Biochemist: This site on a Psychrobacter phage tail assembly protein mixes acidic side chains with hydrophobic ones and proline-rich loops. How does an antibody Fv meet the charges while covering the greasy parts?

The target: MSKDTSAATIEELKEKDDATAPPALPINPDIETVEFDNPIIRGNLTIAEVNINKPKTGALRGLSLADLLKLDVDTVIKLVPRVSTPPLTENEVAALDPADFLSISTAVVGFFASKDQRAKARQEAETAKAEASPTA

The starting Fv: VH: EVQLVESGGGLVQPGGSLRLSCAASGFTFSNGAIHWVRKAPGKGLEWVARIILESGNTRYADSVKGRFTISADTSKNTAYLQMNSLRAEDTAVYYCSRNKGDDALLLAYWGQGTLVTVSS VL: DIQMTQSPSSLSASVGDRVTITCRASQDIRIVLAWYQEKPGKAPKLLIYSADTLESGVPSRFSGSRSGTDFTLTISSLQPEDFATYYCQQLFRLPLTFGQGTKVEIK

The predicted pose of the binder on its target:
Amino acid sequence: MSKDTSAATIEELKEKDDATAPPALPINPDIETVEFDNPIIRGNLTIAEVNINKPKTGALRGLSLADLLKLDVDTVIKLVPRVSTPPLTENEVAALDPADFLSISTAVVGFFASKDQRAKARQEAETAKAEASPTA
Amino acid sequence: EVQLVESGGGLVQPGGSLRLSCAASGFTFSNGAIHWVRKAPGKGLEWVARIILESGNTRYADSVKGRFTISADTSKNTAYLQMNSLRAEDTAVYYCSRNKGDDALLLAYWGQGTLVTVSS
Amino acid sequence: DIQMTQSPSSLSASVGDRVTITCRASQDIRIVLAWYQEKPGKAPKLLIYSADTLESGVPSRFSGSRSGTDFTLTISSLQPEDFATYYCQQLFRLPLTFGQGTKVEIK
């Protein structure tokens, strides 16, 4: 059940001369969705997942790139509000379950890999999600 | 006026394929989530799949992994469920649903459903 | 996966009765639970989210409450349009899971 890269999925959509063939939404390598194990409760709203946008250099102002690449906790707490949709507050990031904090930190740092590497990794992860479980 | 209209249901033999569509209007289709939920005859509701429109990120119920694919085309305001290798237990009314606000898992808006019958 | 155990599976009631439906989560989901109403031939309708917040346009006779992992939907005075099947659903994390449903029938 292996699938081609995200580029191949996009090209299948672009070659849609079959009148019934569905176009697929392309994977956006500049946005990473992070699903929380322990959702953020914000009043009567729940944030169970967040989109992390690839930081532009301007979003890093006042922060150390070296500290970010080391997963410095204070640096991640300051950066995530600048790049999350919906926007999280520093207090919310600081209060995340540690596993969720690690997931969000990894998503941010992962954007420093090459664009091709990120697209390939995302496509492989999406393909794995689509595969049937081998255990029952 | 958020509206979701499913189509593409019908009768299909086991092992066959079918594509469902969910046409959307009244909201920004480029963000948030679209879910598929089904209700088999005599049974309760079962979540099937979700796509995050911004990232293209997908998730599937274990019962459909490897057989179903969720997708969307934001230029047509339409989400899709491609169903392959269909089985009798896939017989159900299929609903598409849209989240509300910042909670991607809150199924606030629902279409009328489209019936899929998988029968030999 | 988080399992939702809903009870009763059905009940009979008269107009004006107070109706209580319960749902238990297999693990702590805090307040992250919704209730839906389903009528034959119609899509499910969101009634309550975050355990006790009424969706817009839902009559005030509907209410929700939580005690630990036990959640309750209450209809304070049943109306003729309330005869339907009710589902709880956890939305704490994927996969989303529903209770088995409670059919509320006219006595």
């Amino acid at each position: 059940m292996s699938k081609d890269t995200s580029a191949a999925t996009i090209e299948e959509l672009k070659e849609k001369d079959d009148a019934t063939a569905p176009p697929a939404l392309p994977i956006n390598p500049d946005i990473e969705t992070v699903e929380f194990d322990n959702p953020i409760i914000r009043g009567n709203l729940t944030i169970a997942e967040v989109n992390i946008n690839k930081p532009k250099t301007g979003a890093l102002r006042g922060l150390s790139l070296a500290d970010l690449l080391k997963l410095d906790v204070d640096t991640v707490i300051k950066l995530v509000p600048r790049v999350s949709t919906p926007p999280l507050t520093e207090n919310e990031v600081a209060a995340l379950d540690p596993a969720d904090f690690l997931s969000i930190s990894t998503a941010v740092v992962g954007f420093f890999a090459s664009k091709d590497q990120r697209a390939k990794a995302r496509q492989e992860a999406e393909t794995a999600k689509a595969e049937a479980s081998p255990t029952a | 006026e958020v509206q979701l209209v499913e189509s593409g249901g019908g009768l299909v033999q086991p092992g066959g394929s079918l594509r469902l569509s969910c046409a959307a209007s009244g909201f920004t289709f480029s963000n948030g989530a679209i879910h598929w939920v089904r209700k088999a005859p005599g049974k309760g509701l079962e979540w099937v799949a979700r796509i995050i429109l911004e990232s293209g990120n997908t998730r599937y119920a274990d019962s459909v992994k490897g057989r179903f694919t969720i997708s969307a085309d934001t230029s047509k305001n339409t989400a899709y469920l491609q169903m392959n290798s269909l089985r009798a237990e896939d017989t159900a009314v299929y609903y598409c649903s849209r989240n509300k606000g910042d909670d991607a898992l809150l199924l606030a808006y629902w279409g009328q459903g489209t019936l899929v019958t998988v029968s030999s | 996966d988080i399992q939702m155990t809903q009870s009763p599976s059905s009940l009979s009631a008269s107009v004006g009765d107070r109706v209580t439906i319960t749902c238990r989560a297999s693990q702590d989901i805090r307040i992250v639970l919704a209730w839906y109403q389903e009528k034959p031939g119609k899509a499910p309708k969101l009634l309550i989210y975050s355990a006790d917040t009424l969706e817009s346009g839902v009559p005030s006779r509907f209410s929700g409450s939580r005690s630990g992992t036990d959640f309750t939907l209450t209809i304070s005075s049943l109306q003729p349009e309330d005869f339907a099947t009710y589902y709880c659903q956890q939305l704490f994390r994927l996969p989303l899971t529903f209770g088995q449903g409670t059919k509320v029938e006219i006595k």

Structural biologist: All structures and binding effects here are model predictions, not experimental findings. Numbering is sequential along each chain; H: and L: mark the heavy and light chains, and target residues have no prefix. Each trial builds on the incumbent, the best design so far, and is judged against it.

Biochemist: How would you describe the impact of H:Asp102→Glu with L:Ser50→Asp on binding?

Structural biologist: Strongly negative, by prediction. In CDR-H3, the longer H:Glu102 keeps Pro86, reaches Leu45 and forms a salt bridge with Arg42. But position L:50 trades its hydrogen bond to the Asn44 backbone for one to Thr46, and L:Thr53 loses Asn44 too. Leaving that loop may cost more than the salt bridge earns.

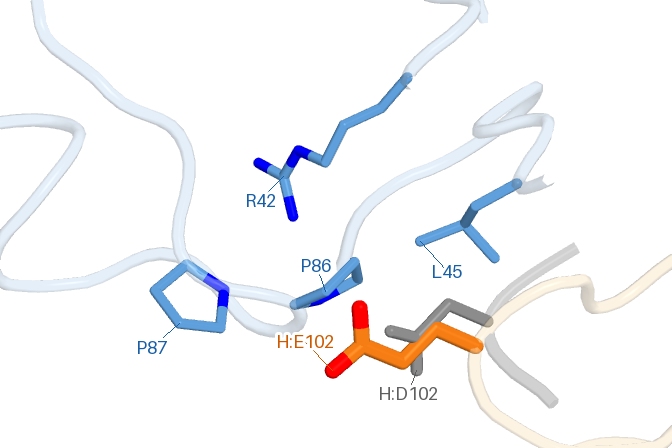
H:Asp102→Glu beside Arg42, Leu45 and Pro86, with the old side chain gray, the new one orange and target residues blue. Throughout, dashed lines are the polar contacts of just the one model drawn; the text counts only contacts that most of the models share.

Biochemist: Are H:Leu53→Tyr and L:Ile31→Leu tolerated without loss of affinity?

Structural biologist: No, predicted affinity falls. Neither residue at H:53 makes lasting contact. In CDR-L1, L:Ile31 rests against Ile41, whereas leucine only grazes it, perhaps because its branch sits farther from the backbone.

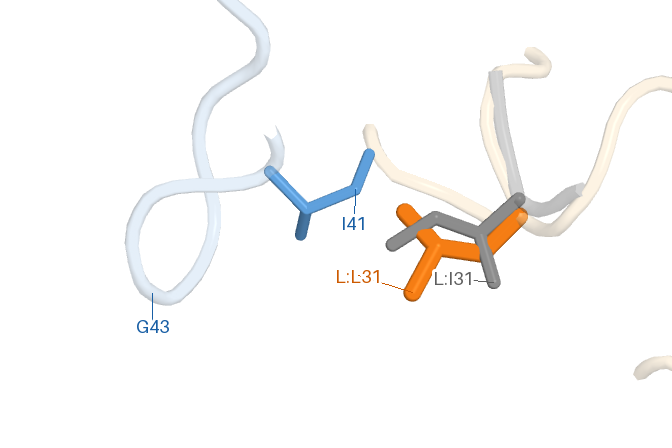
L:Ile31→Leu near Ile41 and Gly43.

Biochemist: Tell me whether H:Gly56→Leu, L:Leu91→Trp, L:Arg93→Phe and L:Leu94→Phe affect binding.

Structural biologist: They seem to: predicted binding weakens sharply, and the complex cannot be modelled reliably. L:Arg93 had a hydrogen bond to the Asp37 backbone; the others lay at the fringe of the interface. So much added bulk may crowd it, but no single culprit can be named.

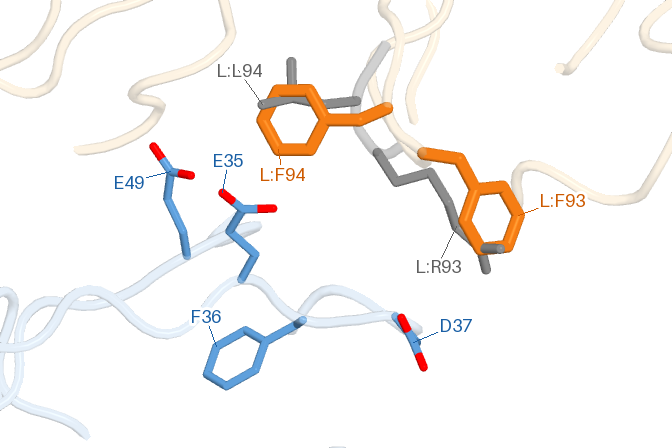
L:Arg93→Phe and L:Leu94→Phe, laid onto the earlier pose, near Glu35, Phe36, Asp37 and Glu49.

Biochemist: Is the variant with H:Arg50→Ser and H:Ile52→Ser an upgrade or a downgrade?

Structural biologist: A large predicted downgrade, with no trustworthy binding geometry. In CDR-H2, H:Arg50 forms salt bridges with Glu35 and Glu49 on the target's strands, while H:Ile52 brushes Thr33. Serine is too short and uncharged to replace arginine, which is the likelier cause.

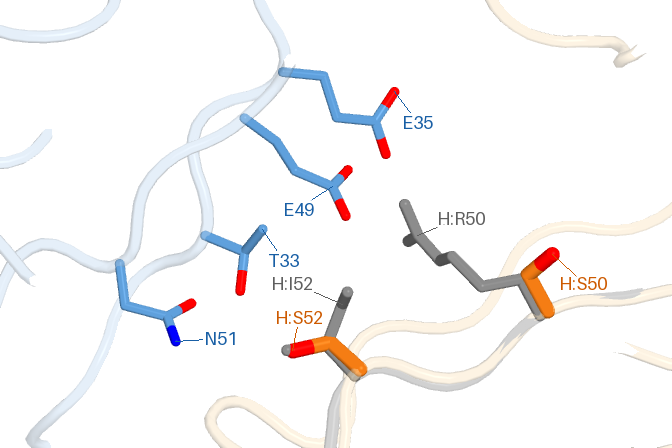
H:Arg50→Ser and H:Ile52→Ser, laid onto the earlier pose, near Thr33, Glu35, Glu49 and Asn51.

Biochemist: What is the impact of H:Leu105→Asn with L:Arg93→Tyr?

Structural biologist: Very negative, the model suggests. L:Tyr93 keeps the bond to the Asp37 backbone and leans against that residue. H:Asn105, however, loses leucine's snug contact with Ala48, and a polar amide is probably a poor partner for that methyl group. Hydrogen bonds from CDR-H2 to Arg122 and Glu126 also disappear.

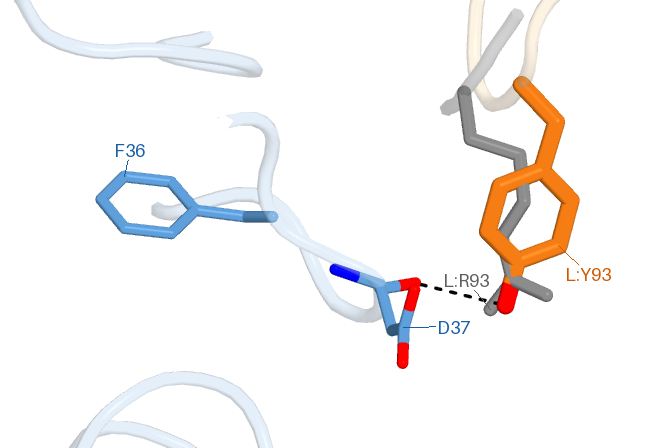
L:Arg93→Tyr beside Phe36 and Asp37.

Biochemist: Does affinity survive H:Ser55→Ala and H:Thr58→Ile?

Structural biologist: No, the predicted loss is large. H:Ser55 hydrogen-bonds to Asn28, Thr33 and Arg122; alanine retains only the contact with Ile31. H:Thr58 bonds to Glu126 and Lys129 in a target helix; isoleucine makes no stable contact, and the framework lets go of Ala130. Both hydroxyls are gone, and the lost backbone bonds suggest the loop also shifts.

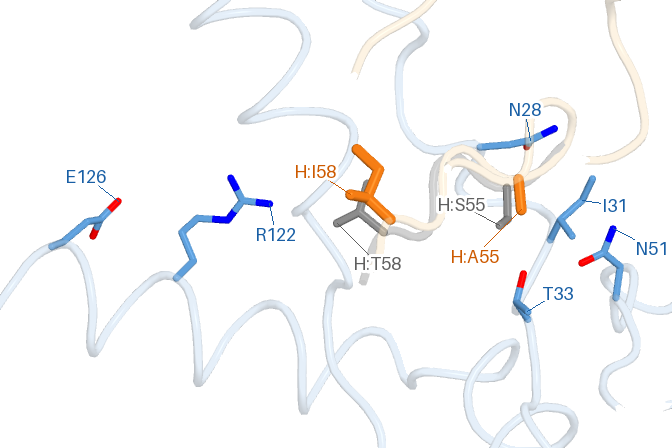
H:Ser55→Ala and H:Thr58→Ile among Asn28, Ile31, Thr33, Arg122 and Glu126.

Biochemist: Do H:Ala104→Gly and L:Arg93→Ser affect binding?

Structural biologist: Apparently: modelled binding is much weaker. Glycine lacks the methyl group that lay against Glu49, and may loosen CDR-H3. L:Ser93 no longer reaches Asp37. The bonds to Arg122 and Glu126 drop out here too.

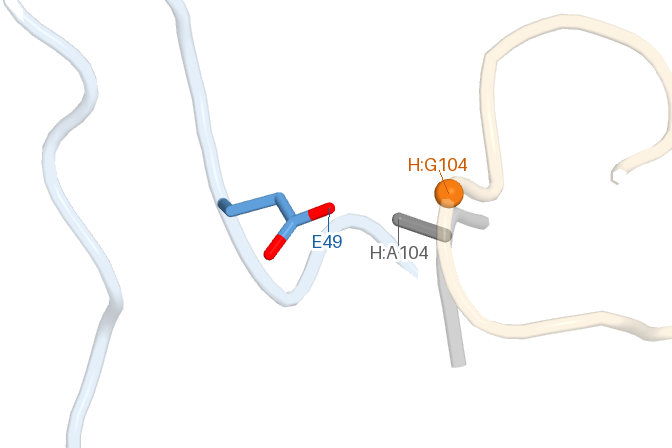
H:Ala104→Gly next to Glu49.

Biochemist: Upgrade or downgrade for H:Glu54→Ala with L:Phe92→Tyr?

Structural biologist: A predicted upgrade, and the new incumbent. In CDR-L3, L:Tyr92 keeps the ring against Pro39 and adds a hydrogen bond to Asn38. H:Ala54 gives up glutamate's bond to Asn51, but shedding a charge near an acidic surface may help. The bonds to Arg122 and Glu126 vanish again, so their loss alone is unlikely to explain the earlier declines.

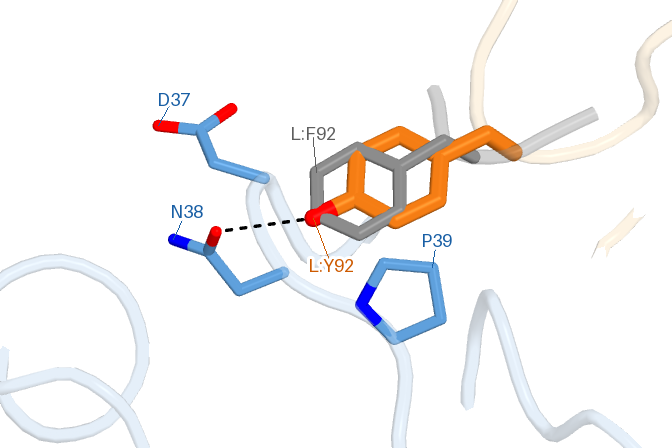
L:Phe92→Tyr beside Asp37, Asn38 and Pro39.

Biochemist: How would you describe the effect of L:Ile31→Leu with L:Arg93→Leu?

Structural biologist: Negative, according to the prediction. L:Leu31 again fails to hold Ile41. L:Leu93 lies against Asp37 and Pro39 but cannot donate arginine's side-chain hydrogen bond, and L:Tyr92 loses its bond to Asn38. H:Thr58 regains Glu126, apparently without making up the difference.

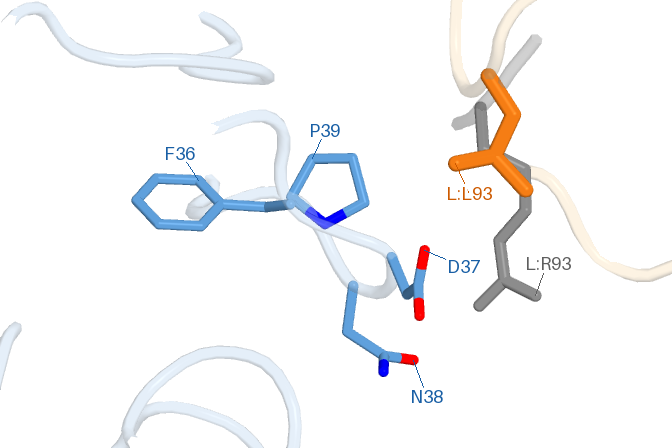
L:Arg93→Leu near Phe36, Asp37, Asn38 and Pro39.

Biochemist: Are H:Ile51→Val and H:Arg59→Gly tolerated?

Structural biologist: No, some affinity is expected to go. The shorter valine draws back from Leu25, and glycine removes the salt bridge from H:Arg59 to Glu35. Either could matter, and added hydrogen bonds to Glu126 and Lys129 don't compensate.

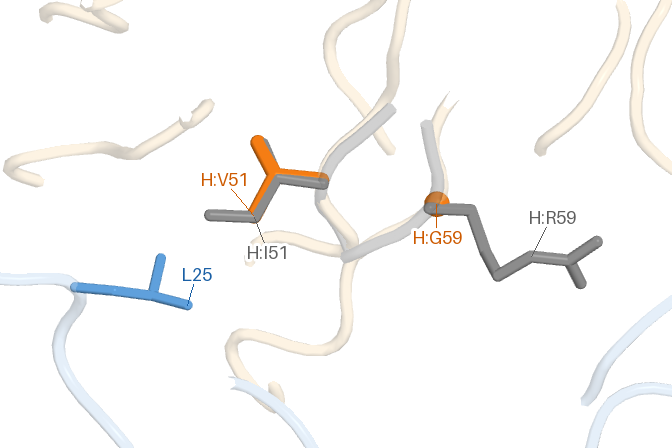
H:Arg59→Gly and H:Ile51→Val, with the old binder laid onto the new pose and Leu25 drawn.

Biochemist: Tell me whether H:Ser55→Tyr and L:Arg93→Gln change binding.

Structural biologist: They seem to: predicted binding weakens greatly, and no dependable pose emerges. H:Ser55 nestles among Asn28, Ile31 and Thr33, where an aromatic ring probably has no room. Glutamine also removes the positive charge beside Asp37, so the blame may be shared.

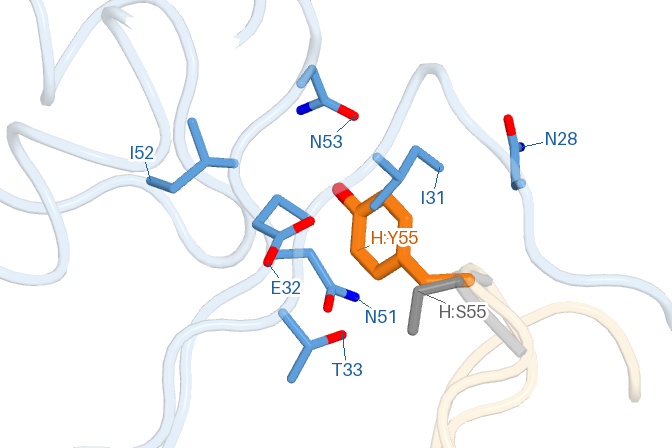
H:Ser55→Tyr, laid onto the earlier pose, among Asn28, Ile31, Thr33 and Asn51.

Biochemist: Is H:Asp102→Tyr with L:Arg30→Asn an upgrade or a downgrade?

Structural biologist: An upgrade in the model, and it becomes the incumbent. Where aspartate touched only Pro86, H:Tyr102 spreads over Leu45, Pro86 and Pro87, a nonpolar patch that should suit a ring. L:Asn30 stays against Ile41 but loses arginine's bond to the Pro39 backbone. Tyrosine is the likelier contributor, though it isn't tested alone.

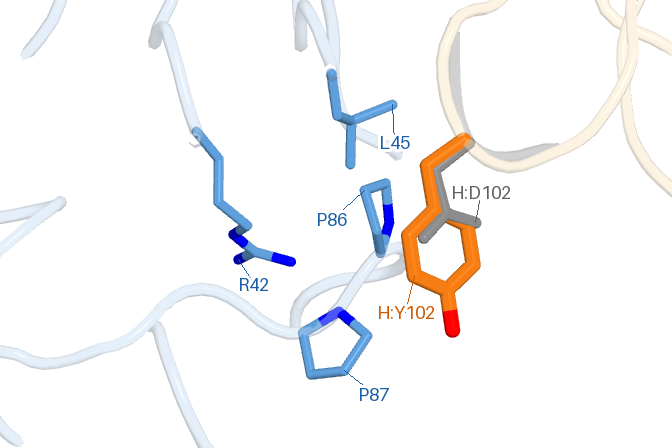
H:Asp102→Tyr, with the old binder laid onto the new pose, near Arg42, Leu45, Pro86 and Pro87.

Biochemist: What is the impact of H:Ala104→Leu, L:Ile31→Lys, L:Leu33→Val and L:Arg93→Lys?

Structural biologist: Positive, by prediction, so all are carried forward. H:Leu104 keeps the contact with Glu49 using a larger side chain, and H:Leu105 joins it. L:Lys31 exchanges contact with Ile41 for a hydrogen bond to the Gly43 backbone. Position L:33 stays off the target, and L:Lys93 keeps the charge but only skims Asp37. L:Tyr49 now meets Asn44 as L:Ser50 loses its bond there, and the H:Ala54 backbone bonds to Asn28. The credit cannot be divided.

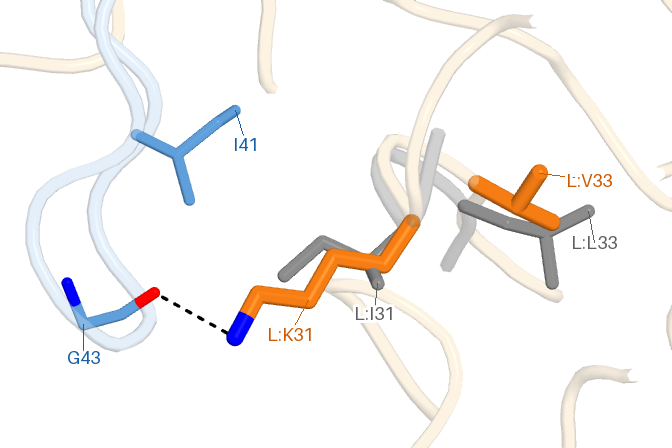
L:Ile31→Lys and L:Leu33→Val, with Ile41 and Gly43 drawn.

Biochemist: Can it take H:Ile52→Thr and H:Ala54→Ser without losing affinity?

Structural biologist: No, computed affinity drops. Threonine loses isoleucine's contact with Thr33. H:Ser54 bonds to Asn51 instead of Asn28, while H:Ser55 loses Asn28 and Ile31, and H:Asn57 loses Thr33. CDR-H2 seems to be unseated, despite new framework contacts with Pro22 and Pro23.

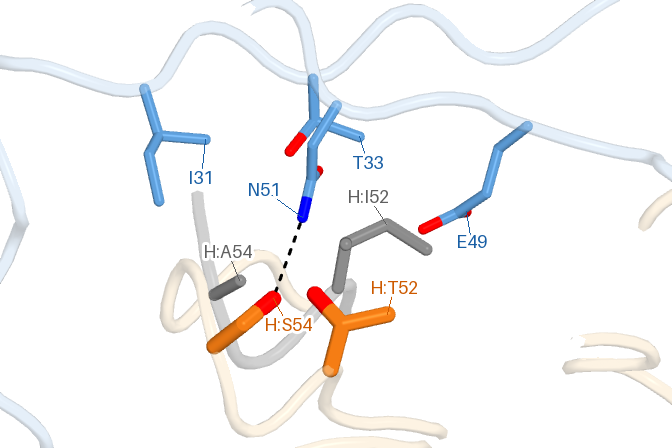
H:Ala54→Ser and H:Ile52→Thr near Ile31, Thr33, Glu49 and Asn51.

Biochemist: Do H:Ala54→Gln and L:Leu94→Gly affect binding?

Structural biologist: They don't appear to: the prediction is about the same, and the incumbent stays. H:Gln54 keeps the backbone bond to Asn28, meets Ile31 and bonds to Asn51. Glycine removes a marginal contact with Glu35 and Glu49, and L:Lys93 gains a salt bridge with Asp37. The contacts don't explain why no gain follows.

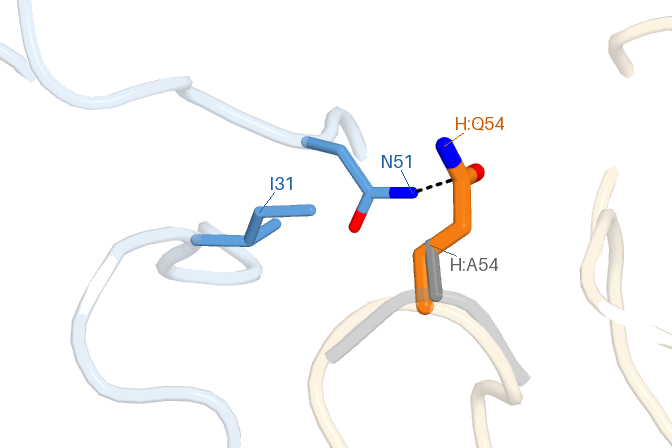
H:Ala54→Gln beside Ile31 and Asn51.

Biochemist: Which design is best overall?

Structural biologist: The one carrying H:Glu54→Ala, H:Asp102→Tyr, H:Ala104→Leu, L:Arg30→Asn, L:Ile31→Lys, L:Leu33→Val, L:Phe92→Tyr and L:Arg93→Lys. It is predicted to bind far better than the start, with a confidently modelled interface.

Its sequence: VH: EVQLVESGGGLVQPGGSLRLSCAASGFTFSNGAIHWVRKAPGKGLEWVARIILASGNTRYADSVKGRFTISADTSKNTAYLQMNSLRAEDTAVYYCSRNKGYDLLLLAYWGQGTLVTVSS VL: DIQMTQSPSSLSASVGDRVTITCRASQDINKVVAWYQEKPGKAPKLLIYSADTLESGVPSRFSGSRSGTDFTLTISSLQPEDFATYYCQQLYKLPLTFGQGTKVEIK

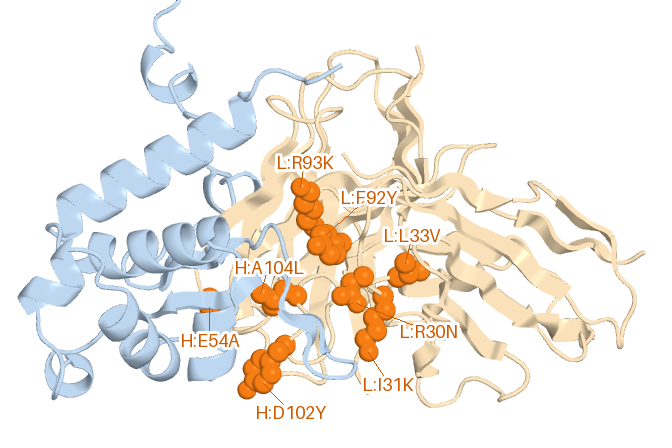
The final complex, with the target pale blue, the binder pale orange and side chains that differ from the start as orange spheres.

Biochemist: So what does this target want from a binder?

Structural biologist: With the caution that every substitution came with others, the predictions favor arginines at H:50 and H:59 facing the acidic Glu35 and Glu49. Around them, CDR-H2 does best with isoleucines at H:51 and H:52, a small hydroxyl at H:55 for Thr33, threonine at H:58 by the helix, and alanine or glutamine at H:54.

In CDR-H3 they favor tyrosine at H:102 over Leu45 and Pro86, and leucines at H:104 and H:105 against Ala48 and Glu49. For the loop from Asp37 to Asn44, they favor hydrogen-bond donors, tyrosine at L:92 and lysine at L:31, along with a positive charge at L:93.

They disfavor designs that strip out the heavy-chain arginines, crowd H:55, shrink the hydrophobic contacts or make them polar, or put leucine at L:31 or aspartate at L:50. An extra salt bridge or hydrogen bond does not by itself mean better predicted binding.